# Side chain by side chain: a nanobody against a DUF2442 protein

The target is a DUF2442 domain-containing protein from Clostridiales Family XVII. Incertae Sedis, or possibly one domain of it.

Target sequence: MPKATAIRFEEDRVVFALTNGGELAFPLTDFPRLRNATPEQRAQGKLVWGGTAARWDEIDEDISIQQLLTGED

Starting nanobody, numbered sequentially rather than by an antibody scheme: QVQLQQSGGGLVQAGGSLRLSCAASGRTSSIVLVGWFRQAPGKEREFVGGIILILNDPTYADSVRGRFTISRDDAKATVYLQMNSLKPEDTAVYYCATLVPRSGTRRRSVRTIWGQGTQVTVSS

Computed backbone of the complex, before any changes:
């Protein structure tokens, strides 16, 4: 399963670069804590769980890359 | 509501083996990813390895690759960490964990549920 290698932000989306060369992009409206965060807070995101999750400590946000890849939730 | 109950652990000589267990209860159908972490005294908690259950796809930290193996028993809703060729540097409290959706209506954000931790001590 591909894992995240980088996190970046676009105007209204969070984007995860993946080990397979692809990307996952989701609207910030899916993540209210990120939507409401400052650019500085957003920049603090780090990859955790060996690249299967991302964490922003200051805003207490976690995103599962695995869950985003498998859909259904 | 998901709970993780750990078992296994203890004291073992260097070069030895132990198997840790992480048994899930509650809404176990929502568990899709299980991770193992460890925290040595005075150090930050570190990722050891994890498994994506639907894919049966394990990942390991470099420090344990080739020595530790994650497996599962779906009938018991249990994930195992088999630790072989143990070194004194592996001494730590080991935690299993999973990611669950945050409460409320359907949300993409998750939070971590931790097991209670178990001590592994590897002596020379």
């Amino acid at each position: 399963m591909p894992k995240a290698t980088a996190i970046r932000f676009e105007e209204d989306r969070v984007v995860f670069a993946l080990t397979n060369g692809g990307e996952l992009a989701f609207p910030l409206t899916d993540f209210p804590r990120l939507r409401n965060a400052t650019p500085e807070q957003r920049a603090q995101g780090k990859l955790v769980w060996g690249g299967t999750a991302a964490r922003w400590d200051e805003i207490d946000e976690d995103i599962s890359i695995q869950q985003l890849l498998t859909g259904e939730d | 509501q998901v709970q993780l109950q750990q078992s296994g652990g203890g004291l073992v000589q260097a070069g030895g083996s132990l198997r840790l267990s992480c048994a899930a209860s509650g809404r176990t159908s929502s568990i899709v990813l299980v991770g193992w972490f460890r925290q040595a005294p005075g150090k930050e908690r570190e990722f050891v390895g994890g498994i994506i259950l639907i894919l049966n796809d394990p990942t390991y930290a470099d420090s344990v690759r080739g020595r530790f193996t994650i497996s599962r028993d779906d009938a018991k809703a249990t994930v195992y960490l088999q630790m072989n060729s143990l070194k004194p540097e592996d001494t730590a409290v080991y935690y299993c964990a999973t990611l669950v959706p945050r409460s409320g209506t359907r949300r993409r954000s998750v939070r971590t549920i931790w097991g209670q931790g178990t001590q592994v001590t590897v002596s020379s």

All structures and binding outcomes here are computed predictions, with no affinity measurements behind them.

## Trial 1

A97I gives a large predicted loss against the starting design, which remains the reference. The binder's A97, in CDR3, rests against W49 in a target loop. The variant has no reliable docked model, so its contacts are unknown. Possibly isoleucine, which branches close to the backbone, fits poorly beside the tryptophan ring.

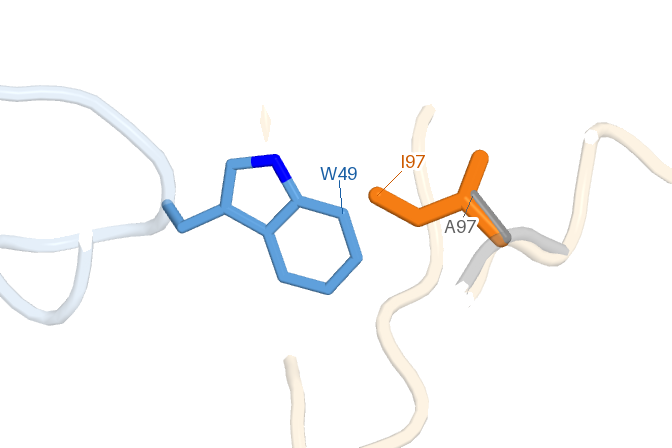
A97I near target W49, with the variant laid onto the earlier design's pose; the old side chain is gray, the new one orange and target residues blue. In every panel, a dashed line is a polar contact in that particular model; the discussion ignores those that don't recur across predictions.

## Trial 2

R108G is predicted to bind more tightly and becomes the reference. In CDR3, R108 lies against target F26, D30, F31 and L68 and forms a salt bridge with D30. Glycine gives all this up and instead makes a backbone-to-backbone hydrogen bond with target S64, while binder I52 loses touch with target Q66. Removing the arginine may let the loop settle along the target's strand, and main-chain pairing can be worth more than a well-connected side chain.

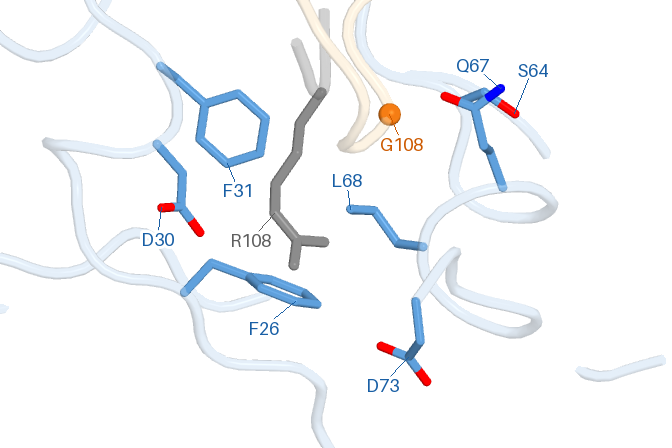
R108G with target F26, D30, F31, S64 and L68.

## Trial 3

R102N + V110H, both in CDR3, is predicted to be very damaging and is dropped. R102 forms a salt bridge with target E61 and a hydrogen bond to the backbone of D60, whereas the shorter, neutral asparagine only grazes E61. H110 keeps valine's backbone bond to target D62 and adds a hydrogen bond to Q67, but no longer nestles against D62. Lost charge pairing is a plausible cause, though the two changes cannot be separated.

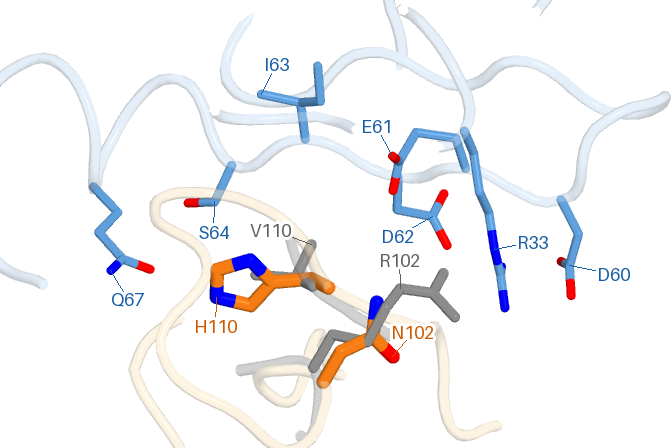
R102N + V110H with target R33, D60, E61, D62 and Q67.

## Trial 4

G35F + T98W + V110T brings a large predicted loss, so the reference stands. Binder G35 (CDR1) and T98 (CDR3) only skim target W49, while V110 lies on target D62 and S64. No dependable complex emerges. Two large aromatics might crowd the site or disturb the nanobody's fold, and threonine makes a nonpolar contact more polar, but none can be singled out.

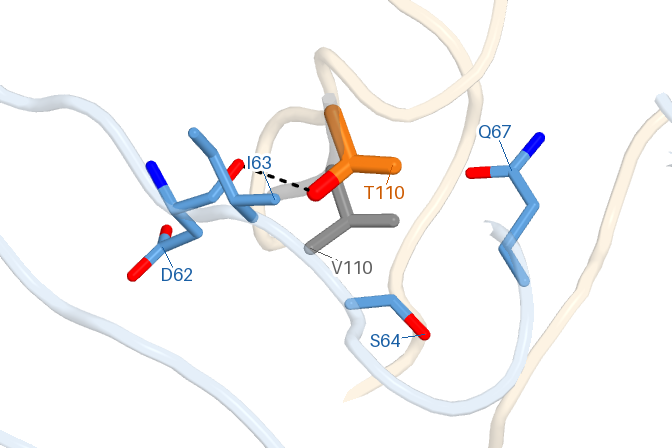
V110T with target D62, I63, S64 and Q67.

## Trial 5

L55T + V110I is predicted to bind far more weakly and is discarded. In the reference, L55 of CDR2 touches target M1, and V110 sits on the target strand. Threonine offers methionine less hydrophobic surface, and isoleucine needs slightly more room than valine. With no trustworthy model of the complex, contacts cannot explain why such modest changes cost so much.

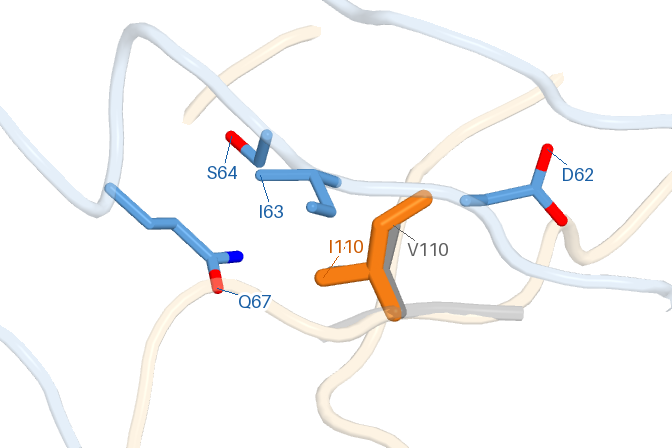
V110I with target D62, I63, S64 and Q67.

## Trial 6

The CDR3 set G108L + R111H + T112A produces a large predicted loss and is not kept. L108 retains the backbone bond to target S64 and adds contact with F26, F31 and L68, which looks attractive. However, H111 gives up arginine's salt bridge with target D60, and A112 loses threonine's faint contacts with target W49 and D62. The missing charge may matter, or bulk at 108 may strain the loop. Filling a hydrophobic patch does not guarantee a better design.

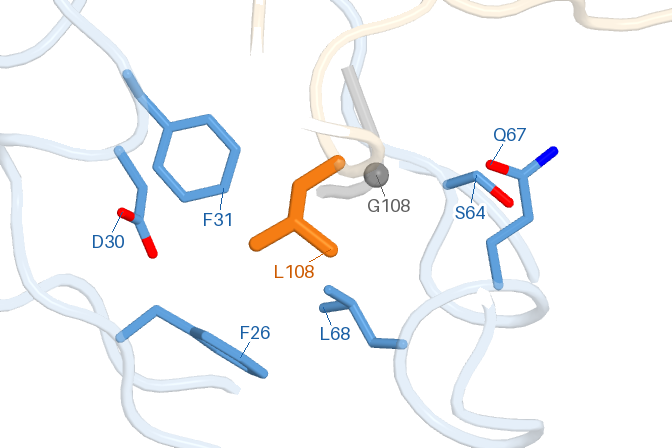
G108L with target F26, F31, S64 and L68.

## Trial 7

With L33Y + L99Y + P101R, the prediction is much weaker binding, and the reference is unchanged. Binder L33 (CDR1) and L99 (CDR3) both press on target W49, while P101 (CDR3) brushes target Q67. The variant finds no convincing placement. Two tyrosines may overfill the space around the tryptophan, and removing proline may loosen CDR3.

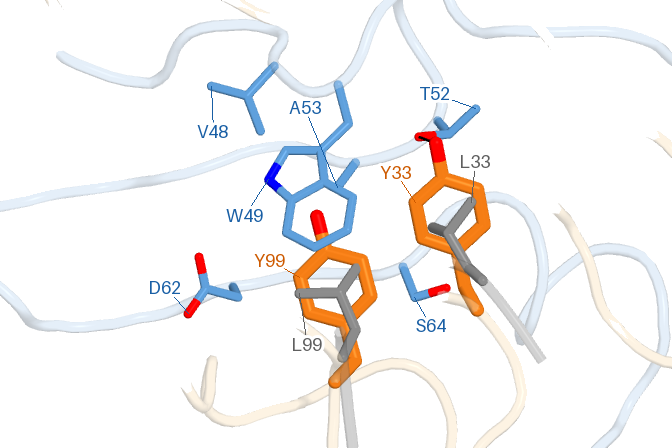
L33Y + L99Y with target W49, T52, A53 and D62.

## Trial 8

I52Y + I54R, both in CDR2, yields a large predicted gain and becomes the reference. I52 touches only target M1; tyrosine keeps that contact, reaches Q66 and T70, and hydrogen-bonds to T70. I54 has no lasting contact, but arginine forms a salt bridge with target D73 and a hydrogen bond to the backbone of G71.

Elsewhere, binder V32 meets target Q67, R106 meets target F31, and R107 bonds to the backbone of Q67, while binder T59 loses a hydrogen bond to target K3. The longer side chains seem to anchor the binder at the target's acidic C-terminal end, and they share the credit.

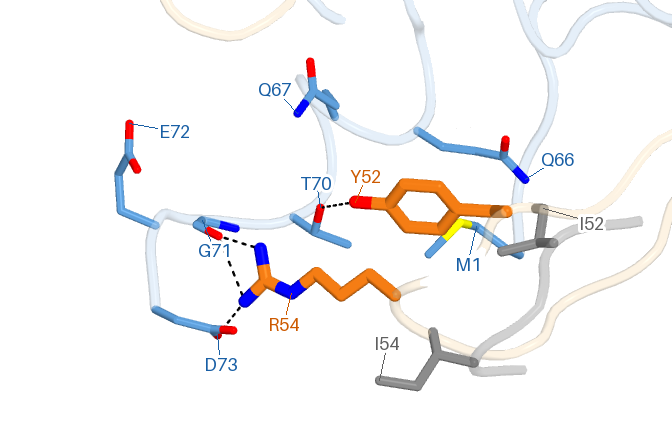
I52Y + I54R with target M1, Q66, T70, G71 and D73.

## Trial 9

L33T + V34T + T112P is predicted to be advantageous, and all three changes enter the reference. In CDR1, T33 lies against target W49 as leucine does, and position 34 stays at the fringe of that ring. In CDR3, P112 trades threonine's hydrogen bond with target D62 for light contact with R55 and D62. These contacts do not explain the improvement, though proline might help preorganize the loop.

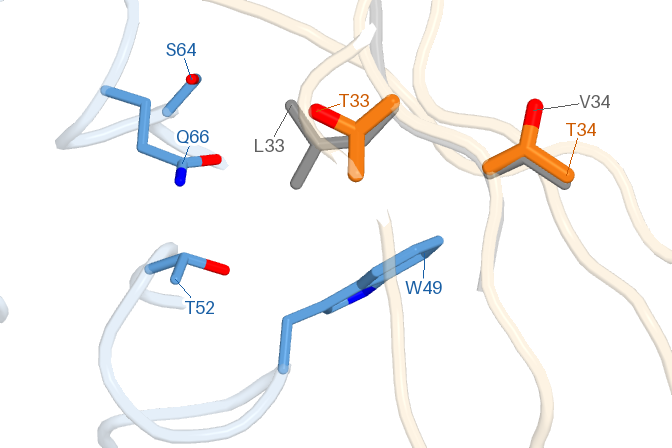
L33T + V34T with target W49, T52, S64 and Q66.

## Trial 10

T33S + A97E + S109N is predicted to be tolerated, with no clear gain, so it is not carried forward. Binder S33 still contacts target W49. E97 keeps alanine's contact with that ring, hydrogen-bonds to it and forms a salt bridge with target R55. N109, in CDR3, preserves serine's hydrogen bond to target E61 and also reaches F31 and the backbone of D62.

Meanwhile, binder R102 loses its salt bridge with E61, so gains and costs may cancel. Since glutamate fits at 97 in this setting, the predicted loss with isoleucine is probably about more than size.

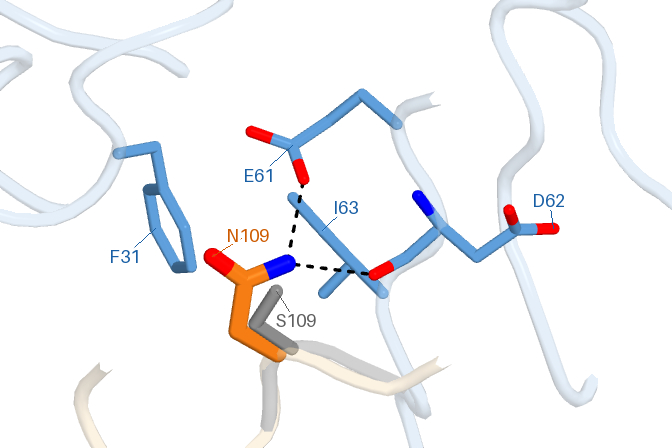
S109N with target F31, E61, D62 and I63.

## Trial 11

Y52N + L55I + R107Y is predicted to bind more weakly and is set aside. In CDR2, N52 hydrogen-bonds to target Q66 but loses tyrosine's reach to M1 and T70, while I55 keeps the contact with M1. In CDR3, Y107 spreads over target Q67, L68 and G71 to D73, yet lacks arginine's hydrogen bonds to T70 and the backbones of Q67 and G71. Binder R54 also loses its bonds to G71 and D73. Broad contact apparently cannot replace this polar network.

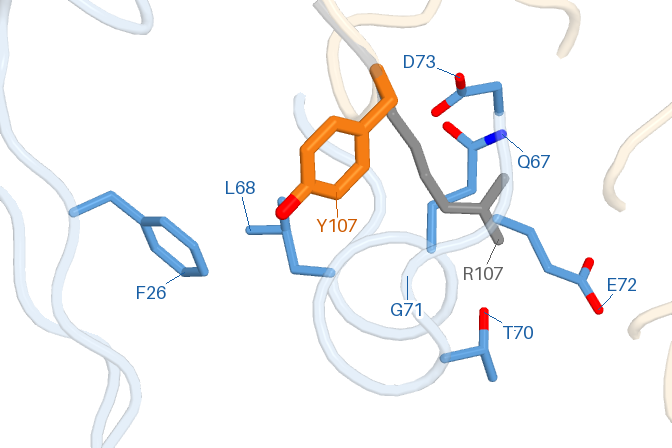
R107Y with target Q67, L68, T70, G71, E72 and D73.

## Trial 12

A large predicted loss follows G35L + Y52R + R54A, leaving the reference in place. The changes add bulk at binder position 35 near target W49, remove the aromatic ring that meets target M1, Q66 and T70, and delete the charge paired with target D73. No credible docked structure results. Arginine at 52 may be unable to stand in for arginine at 54, though the leucine could also be responsible.

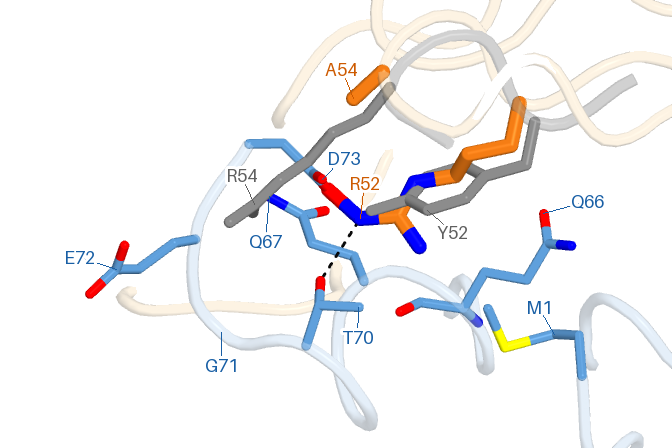
Y52R + R54A with target M1, Q66, T70, G71 and D73.

## Trial 13

T59L is predicted to be neutral, and the reference keeps threonine. This CDR2 residue contacts target K3 and T52; leucine contacts K3 and G50 instead. One contact replaces another, suggesting that the position accepts either a small polar or a larger nonpolar side chain.

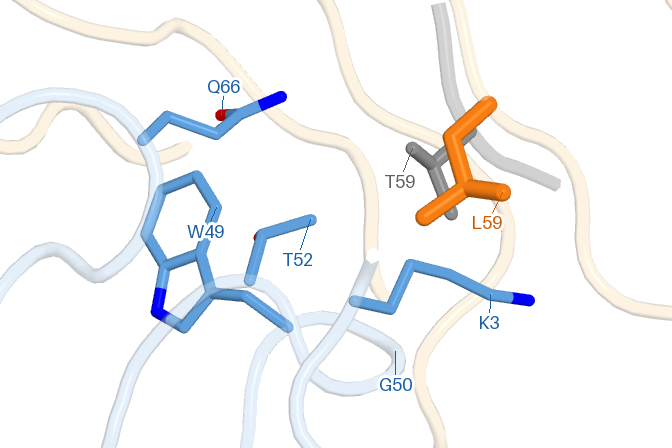
T59L with target K3, G50 and T52.

## Trial 14

T98I + R102E + V110A, all in CDR3, gives a predicted loss and is not adopted. I98, like threonine, hardly meets target W49. E102 turns arginine's like-charge encounter with target R33 into a salt bridge, but gives up the bridges to D60 and E61 and puts a negative charge beside E61. A110 keeps the backbone bond to target D62 without valine's side-chain contacts along D62 to S64. Binder R54 also loses its bridge to target D73. Relieving one repulsion seems insufficient to repay these losses.

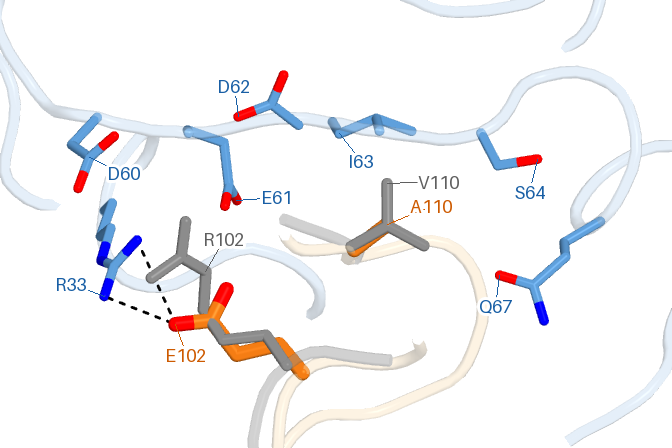
R102E + V110A with target R33, D60, E61, D62, I63 and S64.

## Trial 15

R102Y + S109K is predicted to be damaging, so the reference holds. Y102 makes no persistent contact, abandoning arginine's bonds to target D60 and E61. K109 replaces serine's hydrogen bond to E61 with a salt bridge, but also sits near the positive target R33. Moving the charge along CDR3 apparently fails to reproduce what arginine does from 102.

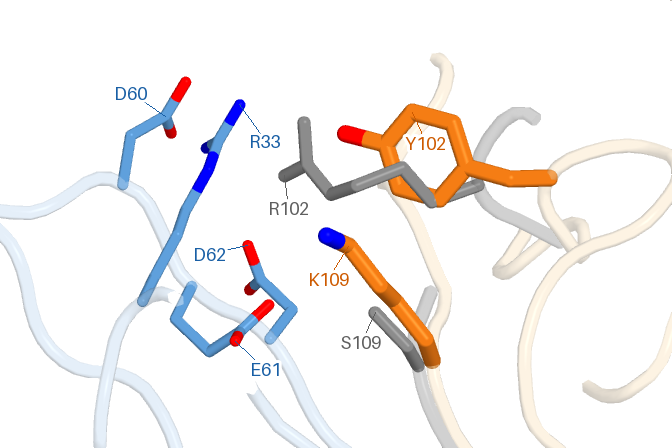
R102Y + S109K with target R33, D60, E61 and D62.

## Trial 16

G35T + R106N is predicted to bind much more weakly and is rejected. In CDR1, T35 makes fuller contact with target W49 than glycine does. In CDR3, R106 lies across target F26, D30 and F31 with a salt bridge to D30, whereas asparagine reaches only D30, through hydrogen bonds. Binder R54 loses its bridge to target D73, and R107 its bond to the backbone of target Q67. Either the shortened, uncharged 106 or crowding at 35 could be responsible.

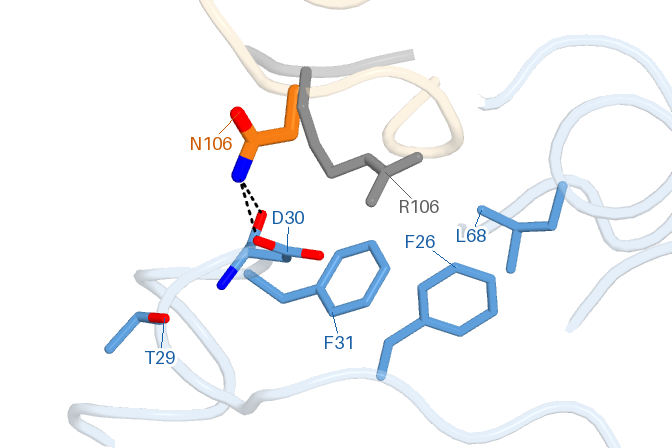
R106N with target F26, D30, F31 and L68.

## The final design

The best design is the reference from trial 9, carrying L33T + V34T + I52Y + I54R + R108G + T112P. It has a confidently modelled interface and a large predicted gain over the start.

Final sequence: QVQLQQSGGGLVQAGGSLRLSCAASGRTSSIVTTGWFRQAPGKEREFVGGIYLRLNDPTYADSVRGRFTISRDDAKATVYLQMNSLKPEDTAVYYCATLVPRSGTRRGSVRPIWGQGTQVTVSS

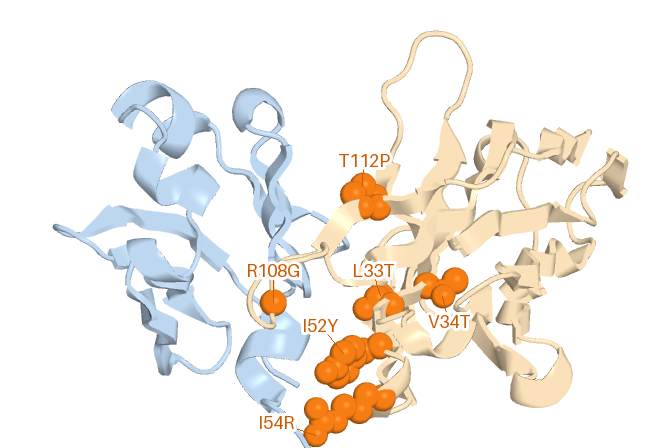
The whole final complex, with the target pale blue, the binder pale orange and side chains that differ from the start as orange spheres.

## What this target wants

The predictions favor a CDR3 that pairs its backbone with the target's strand, through binder G108 to target S64 and binder V110 to target D62. Glycine is preferred over arginine at 108, and compact, nonpolar valine looks the safest choice at 110.

They also favor long, positive side chains at the target's acidic and polar sites: binder R102 at D60 and E61, R106 at D30 and the neighboring phenylalanines, R107 at Q67, T70 and G71, and R54 at D73. Binder Y52 supplies both an aromatic ring and a hydrogen bond where target M1, Q66 and T70 meet.

Target W49 is cradled by binder T33, A97 and L99, together with framework F37 and F47. The predictions argue against isoleucine at 97 and, less directly, against tyrosines at 33 and 99, any side chain at 35, or removal of the interface arginines above. Position 59 looks more permissive. Most of these preferences come from combined changes, so they are less certain for any single residue than for the sets tested.